Designing an antibody Fv against Fumarase D

Target, Fumarase D from Yersiniaceae: MDIPNPVFEEACRLIGECCVMLAQNGEEISRNRIALRLERVQESAITITGRPNDALCQAIDRLKGL

Starting Fv: VH: QVQLVQSGAEVKKPGSSVKVSCKASGGSFTYSSFSWVRQAPGQGLEYLGYIALYFDVTRYNQKFKGRVTITADKSTSTAYMELSSLRSEDTAVYYCARVFILFDPGADLVYWGQGTMVTVSS VL: DVVMTQSPLSLPVTLGQPASISCRSSQSLLDKDGDNLLYWFQQRPGQSPRRLIYKASNRQSGVPDRFSGSGSGTDFTLKISRVEAEDVGVYYCMQNLQFPPTFGQGTKLEIK

Backbone model:
């Protein structure tokens, strides 16, 4: 039985949403393109909420192999 | 295709309110932010405020604080802007603009609605 | 609020010639990460605004390469290397370093 990990689940959802958005815009879908977009989202998260979003951090780290 | 379709033109009397809708299609609604910008006839652009759905945050330009309300309805994928206590100087085209938090989240006004003319006259 | 000042406000240009639009902010637009939070929009007659340039120098996808942005801090420039008929419209700079985002007055580009 897997232990619930809502941050990891949301990180996966963020990656999936990014993939869909890139596809709808006719842009290349790749690990580096997704990571770049999520890093830009993290910049917005910090601007809007004043702190990094944990799920975004995990998504970016996973894509970069950390 | 990402599209924003706004409600039709309105003619209002001073002191009344107007609520403009912005129906979004394409992409994830909840992973979006919606900004409202207006343009008085022959004038430049003026920012009203935004709603960031993913973060559940709303923010207003202090010039309009107390008169502007920005909301969204996830079930209909529609954002709203309501401006109360209308004055003749509120006559303008009102635009909604969408930023996908996952595409270019830096408050970049990338996708725009067609605009809604609001005329305030006696 | 950050005040954005554009010049010129009216820019008649001959087809095929370059055009240059200046934008100055009342304070530096450089954020803590070294990005200039300055954006350029084009509004063609009867249309909604369209983003051309983000973060001072990055061209939006689908924008022709004849458009370029440059500058840093308080002084920014939008250049069109060869003006075409479709470039007629009003160009706005916008800052998003401090809320609320604020726009320049606009520069109306016309073909002579």
């Amino acid at each position: 039985m897997d232990i619930p990990n809502p941050v990891f689940e949301e990180a996966c959802r963020l990656i999936g949403e990014c993939c869909v958005m890139l596809a709808q815009n006719g842009e290349e879908i790749s690990r580096n393109r997704i990571a770049l977009r999520l890093e830009r989202v993290q910049e917005s998260a910090i601007t809007i909420t004043g702190r990094p979003n944990d799920a975004l951090c995990q998504a970016i780290d996973r894509l970069k192999g950390l | 295709q990402v599209q924003l379709v706004q409600s039709g033109a309105e003619v209002k009397k001073p002191g009344s309110s107007v609520k403009v809708s912005c129906k979004a299609s394409g992409g994830s609604f909840t992973y979006s932010s919606f900004s409202w910008v207006r343009q008085a006839p022959g004038q430049g652009l003026e920012y009203l405020g935004y709603i960031a759905l993913y973060f559940d945050v709303t923010r207003y330009n202090q010039k309009f604080k107390g008169r502007v309300t920005i909301t969204a309805d996830k079930s209909t994928s529609t954002a709203y802007m309501e401006l109360s206590s209308l004055r003749s100087e509120d006559t303008a085209v009102y635009y909604c603009a969408r930023v996908f938090i996952l595409f270019d989240p830096g408050a970049d006004l990338v996708y725009w609605g067609q605009g809604t003319m609001v005329t305030v006259s006696s | 609020d950050v005040v954005m000042t554009q010049s010129p406000l009216s820019l008649p240009v001959t087809l095929g010639q370059p055009a240059s639009i200046s934008c100055r902010s009342s304070q530096s637009l450089l954020d803590k990460d070294g990005d200039n939070l300055l954006y350029w929009f084009q509004q063609r007659p009867g249309q909604s605004p369209r983003r051309l340039i983000y973060k001072a120098s990055n061209r939006q996808s689908g924008v022709p390469d004849r458009f370029s942005g440059s500058g840093s801090g308080t002084d920014f420039t939008l250049k069109i290397s060869r003006v075409e008929a479709e470039d007629v419209g009003v160009y706005y700079c916008m800052q998003n370093l401090q809320f609320p985002p604020t726009f320049g007055q606009g520069t109306k580009l016309e073909i002579k």

The site is mostly helical. It combines nonpolar target residues (L14, M21, V41, I48, L56) with charged ones (E10, E17, R37, R40, E43). Binder residues are labelled HC (heavy chain) or LC (light chain) and numbered sequentially along each chain; residues without a chain label belong to the target. At the start, HC Y31 and HC Y54 hydrogen-bond to E10, HC F55 lies against A45, I48 and T49, and HC L102 meets E17, C18 and V41.

All structures and binding effects here are computed, and none has been tested by experiment. Each trial alters the template, meaning the best design so far.

Trial 1. Is the HC Y54->F variant predicted to be a weaker or stronger partner for the target? Result: Stronger, it appears. Removing the hydroxyl costs this CDR-H2 residue its hydrogen bond to E10, but the ring stays against E10 and L14 and now reaches N53 and L56. A nonpolar ring probably suits these leucines better. Although HC L102 loses contact with V41, the variant becomes the template.

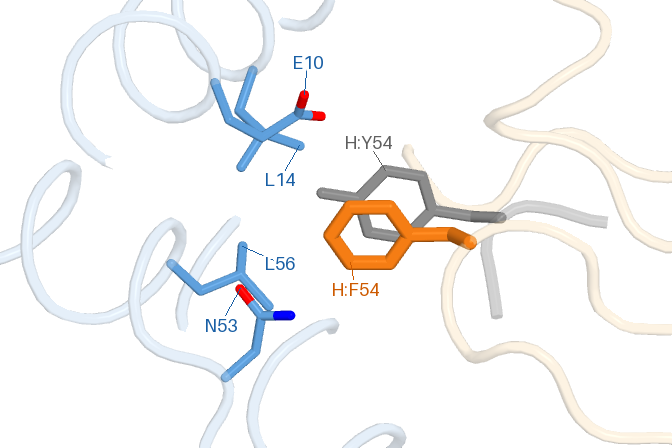
HC Y54->F, with the old side chain gray, the new one orange, and target E10, L14, N53 and L56 blue. These views use one predicted model apiece and draw its polar contacts as dashes; the description keeps to bonds found in a majority of the models.

Trial 2. Is the HC S28->K + HC F54->N variant a stronger or weaker predicted binder than the template? Result: Much weaker. HC S28 only grazes E17 in the template, whereas HC F54 fits against L14 and L56. The variant cannot be placed reliably on the target. Trading the ring for a small polar amide is a plausible cause, though the substitutions are not separated.

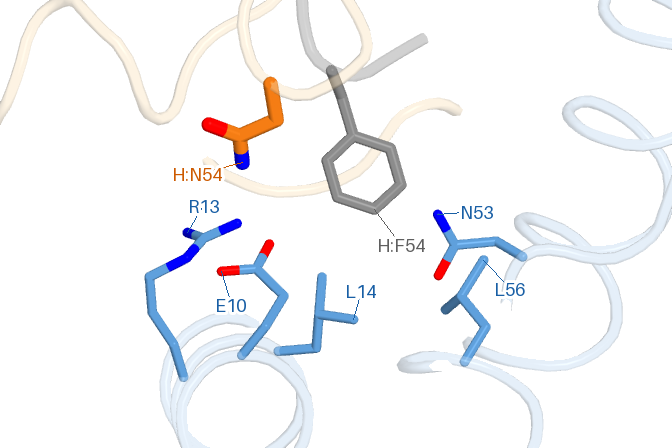
HC F54->N with target E10, L14, N53 and L56.

Trial 3. Gain, loss or no change in predicted binding from HC Y31->K + HC Y50->L + HC V57->Y? Result: A large loss. In CDR-H1, HC Y31 hydrogen-bonds to E10 and lies along R13, L14 and E17. Lysine forms salt bridges with E10 and E17 but loses R13. HC L50 gives up a faint contact with I48, while HC Y57 keeps I48 and adds T49. Charge pairing may be a poor replacement for the ring, but any of the substitutions could contribute.

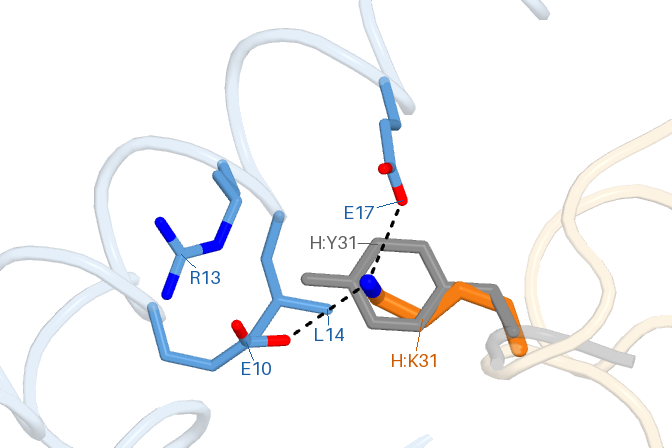
HC Y31->K with target E10, R13, L14 and E17.

Trial 4. Is HC Y31->M + HC F55->Y + HC L102->K expected to make a weaker or stronger partner? Result: Far weaker, it appears. No dependable complex emerges, so the new contacts are unknown. Methionine lacks the hydroxyl that bonds to E10, tyrosine adds polarity near A45 and I48, and lysine puts a charge where the CDR-H3 leucine meets E17 and C18. Each could disturb packing.

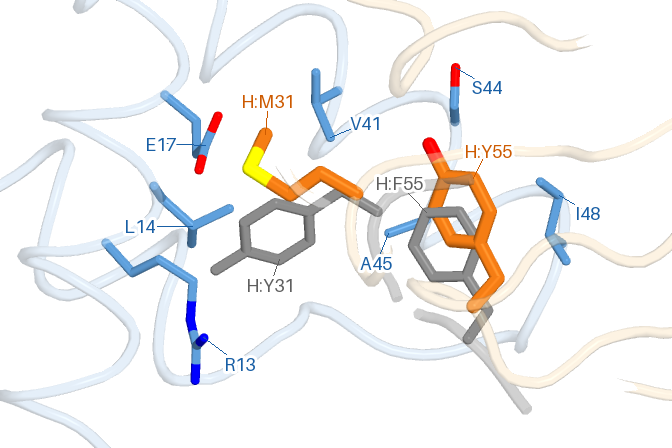
HC F55->Y and HC Y31->M with target L14, E17, A45 and I48.

Trial 5. Is the HC Y31->R + HC L102->R variant modelled as a stronger or weaker binder than the template? Result: Much weaker. Both original residues rest against E17, so arginines might seem complementary, yet the variant has no trustworthy binding arrangement. Fit may matter more here than opposite charge.

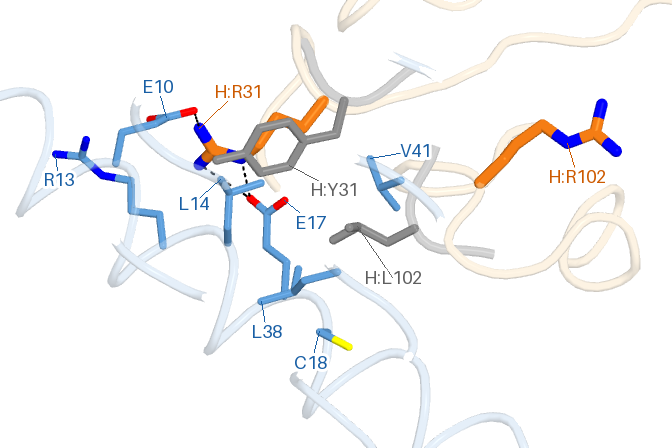
HC Y31->R and HC L102->R with target E10, L14, E17 and C18.

Trial 6. Gain, loss or no change in computed binding from HC F54->L + HC D104->Q? Result: Loss. Leucine keeps L14 but not E10, N53 or L56, and neighboring HC F55 exchanges T49 for V41. HC Q104 loses the aspartate's marginal contact with R37. Leucine probably underfills the ring's space, though its effect is not isolated.

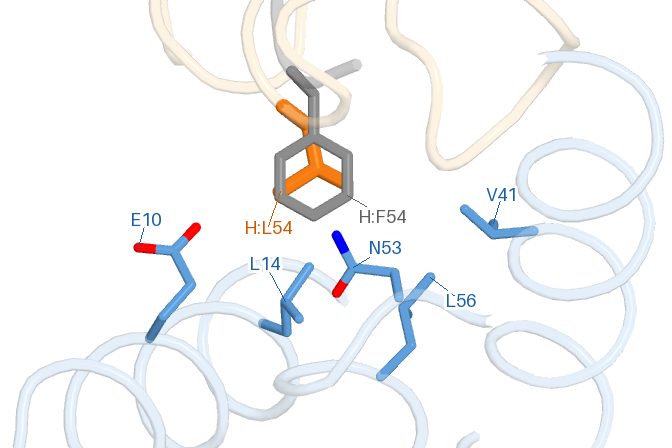
HC F54->L with target E10, L14, N53 and L56.

Trial 7. Is the HC Y31->S + HC F55->K variant a weaker or stronger predicted partner? Result: Far weaker, it appears. Its position on the target is uncertain. Serine is probably too small to span the helix from E10 to E17, and lysine brings a charge to the largely nonpolar patch around A45 and I48.

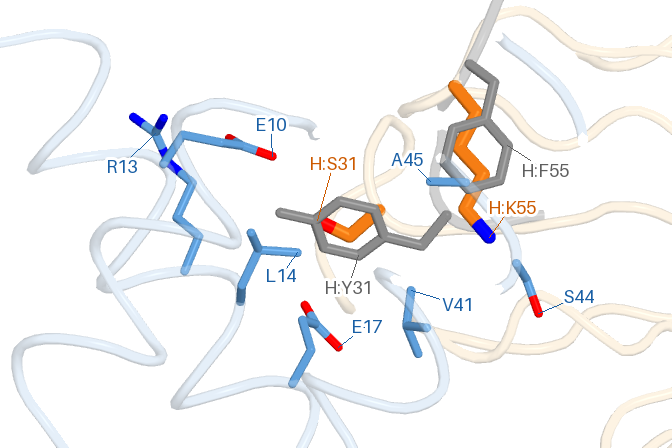
HC F55->K and HC Y31->S with target E10, E17, V41 and A45.

Trial 8. Is HC Y31->R + HC L102->P + HC F103->R expected to give a stronger or weaker binder than the template? Result: Much weaker. In the template, the HC L102 backbone hydrogen-bonds to R37 and HC F103 leans on M21. The variant yields no reliable contacts to compare. Proline may distort CDR-H3, while the arginines replace rings that provide packing.

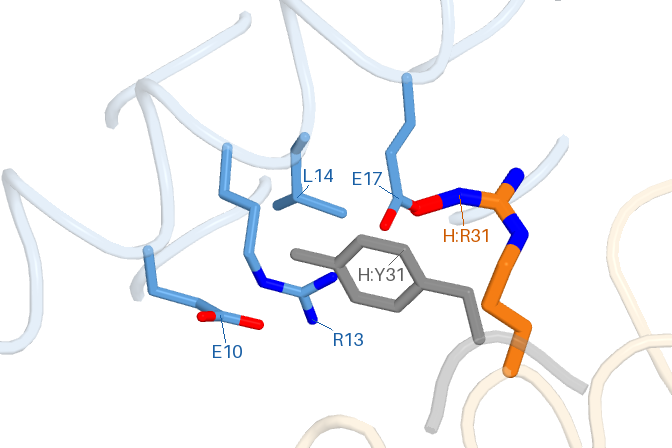
HC Y31->R with target E10, R13, L14 and E17.

Trial 9. Gain, loss or no change in predicted affinity from HC Y31->R + HC F55->W + HC P105->G? Result: A large loss. Without a credible bound structure, the cause stays open. The tyrosine at E10 is gone, tryptophan may crowd A45 and I48, and glycine may loosen the loop where proline meets R40.

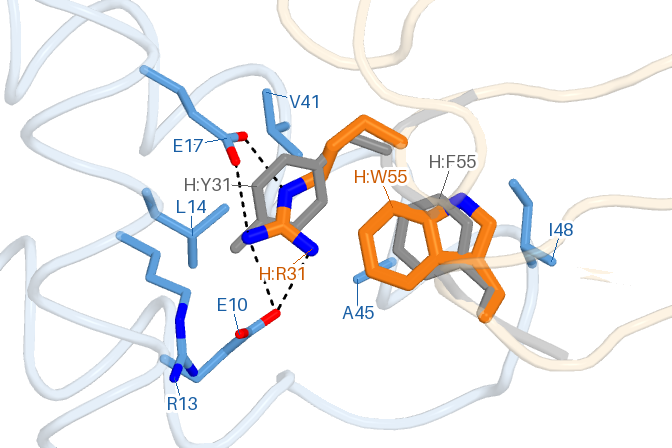
HC F55->W and HC Y31->R with target E10, L14, A45 and I48.

Trial 10. Is the LC D33->Y variant modelled as a weaker or stronger partner? Result: Weaker, it appears. This CDR-L1 aspartate sits near the similarly charged E43. Tyrosine hydrogen-bonds to E43 and rests against it, L36 and R40, while HC F100 gains M21. These contacts look helpful and do not explain the loss.

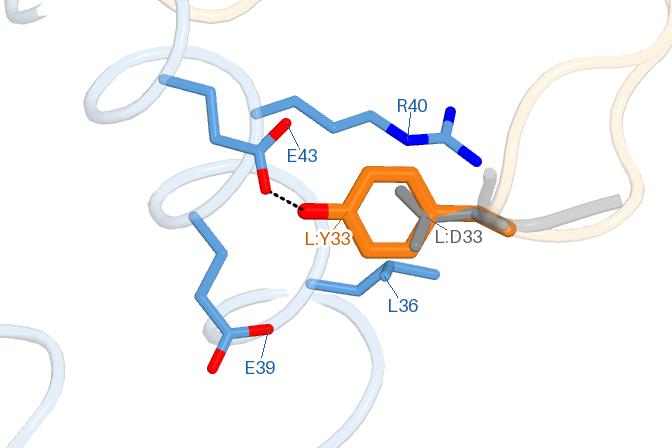
LC D33->Y with target L36, E39, R40 and E43, the old binder overlaid on the new pose.

Trial 11. Is the HC Y50->F + HC L102->E + LC D33->V variant a stronger or weaker predicted binder than the template? Result: Much weaker. How it would sit on the target is unclear. HC Y50 only brushes I48, and valine removes a like charge near E43. Glutamate replacing leucine beside E17 is therefore the likeliest culprit, though this is unproven.

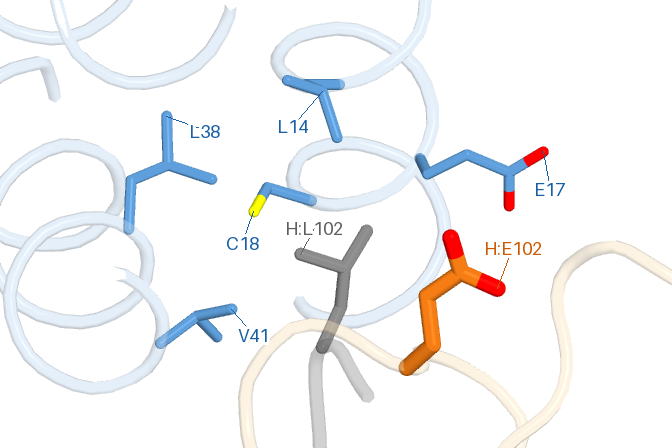
HC L102->E with target L14, E17, C18 and V41.

Trial 12. Gain, loss or no change in computed affinity from HC Y31->L? Result: Loss. Leucine retains only E17, giving up the E10 hydrogen bond and the packing along E10, R13 and L14. The salt bridge from LC K32 to E43 also disappears. This single substitution suggests that hydrophobicity alone cannot replace tyrosine's reach and hydroxyl.

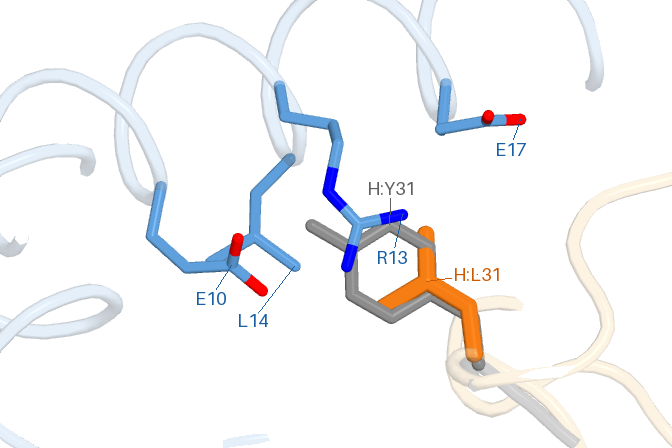
HC Y31->L with target E10, R13, L14 and E17.

Trial 13. Is HC A52->V + HC P105->D predicted to make a weaker or stronger partner? Result: Stronger, it appears. HC V52 gains a light touch on I48, while HC D105 loses proline's packing against R40 and just reaches S44. HC F55 trades I48 for V41 and L56, and HC F100 gains M21. The benefit may be indirect, through repacking of these rings, and neither substitution can be credited alone. Both join the template.

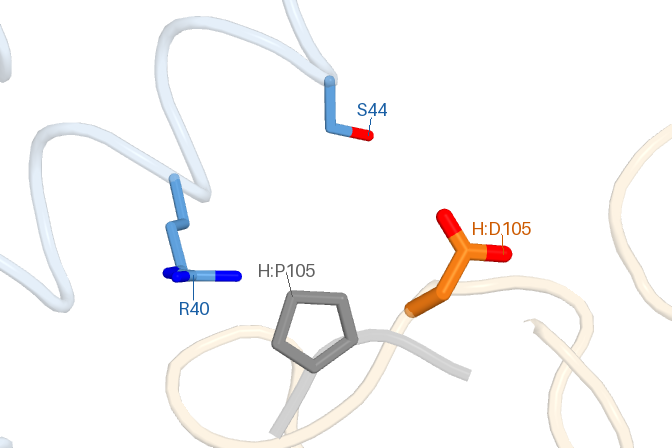
HC P105->D with target R40 and S44.

Trial 14. Is the LC D35->E variant a stronger or weaker modelled binder than the template? Result: Neither, about on par with it. Aspartate's salt bridge with R40 dwindles to a glancing contact with the longer glutamate, suggesting that the bridge is not decisive. The template keeps aspartate.

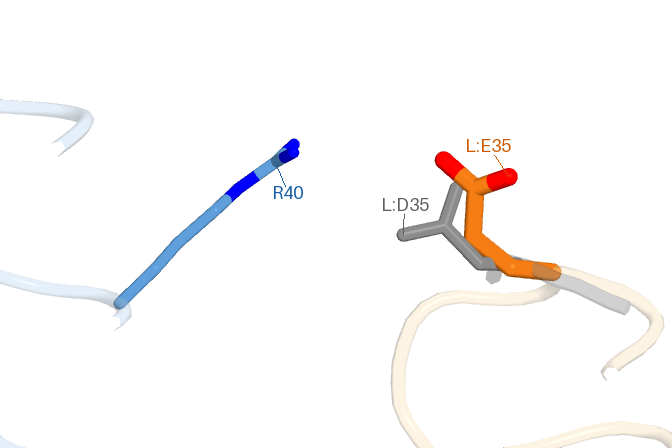
LC D35->E with target R40.

Trial 15. Gain, loss or no change in predicted binding from HC V57->A + LC D33->Y? Result: Essentially no change. Alanine only skims I48 and T49, where valine packs against I48, but HC Y50 gains I48 and HC F55 gains S44 and I48. LC Y33 replaces the like-charge pairing with a hydrogen bond to E43 and lies against R40. Meanwhile HC F100 and HC L102 lose M21, and HC F103 loses L22. These effects may cancel, and the template stays.

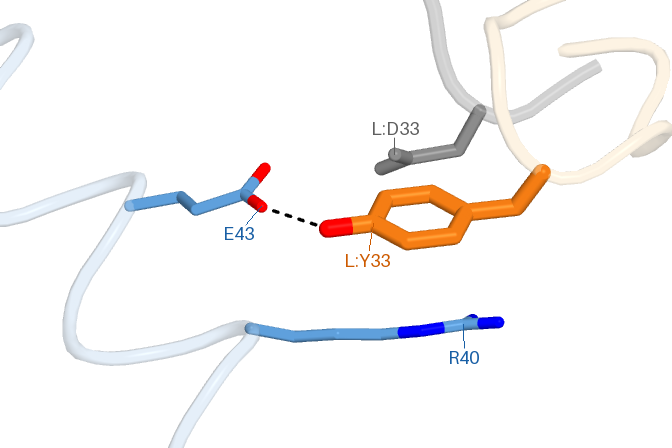
LC D33->Y with target R40 and E43.

Trial 16. Is the HC V57->A + HC F103->Q + LC D33->Y variant a weaker or stronger predicted partner? Result: Stronger, it appears. HC F103 contacts M21, L22, N25 and R37; glutamine keeps M21 and hydrogen-bonds to N25. HC A57 and LC Y33 behave much as in trial 15, and HC L102 gains L14. Only glutamine distinguishes the two trials, so it supplies the improvement in this background, probably because its amide suits polar N25. All three substitutions are kept.

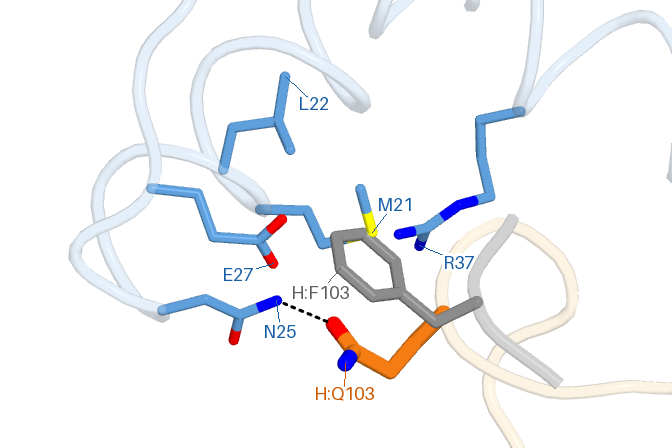
HC F103->Q with target M21, L22, N25 and R37.

The best design carries HC A52->V + HC Y54->F + HC V57->A + HC F103->Q + HC P105->D + LC D33->Y. Its interface is modelled with confidence, and it is predicted to bind far better than the start.

Final Fv: VH: QVQLVQSGAEVKKPGSSVKVSCKASGGSFTYSSFSWVRQAPGQGLEYLGYIVLFFDATRYNQKFKGRVTITADKSTSTAYMELSSLRSEDTAVYYCARVFILQDDGADLVYWGQGTMVTVSS VL: DVVMTQSPLSLPVTLGQPASISCRSSQSLLDKYGDNLLYWFQQRPGQSPRRLIYKASNRQSGVPDRFSGSGSGTDFTLKISRVEAEDVGVYYCMQNLQFPPTFGQGTKLEIK

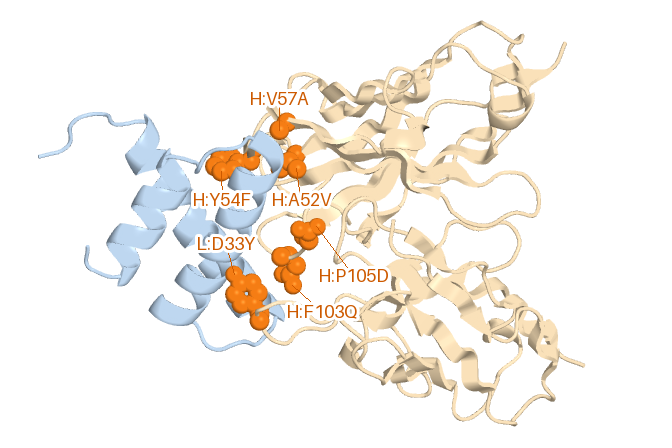
The final complex, with the target pale blue, the binder pale orange, and side chains that differ from the start as orange spheres.

The predictions favor an aromatic and nonpolar heavy-chain core. It consists of tyrosine at HC 31 to span the helix and bond to E10, phenylalanine at HC 54 against L14 and L56, phenylalanine at HC 55 over V41, A45 and I48, and leucine at HC 102 beside L14, E17 and C18. The evidence for HC 55 and HC 102 is less direct, since they change only in combinations.

Around that core, they favor an amide at HC 103 for N25, and HC V52 together with HC D105. LC K32, LC Y33 and LC D35 engage E43 and R40, although the tyrosine alone lowers predicted binding and glutamate serves about as well at LC 35. They argue against shrinking the core side chains or giving them charges, even where a nearby target glutamate offers a salt bridge.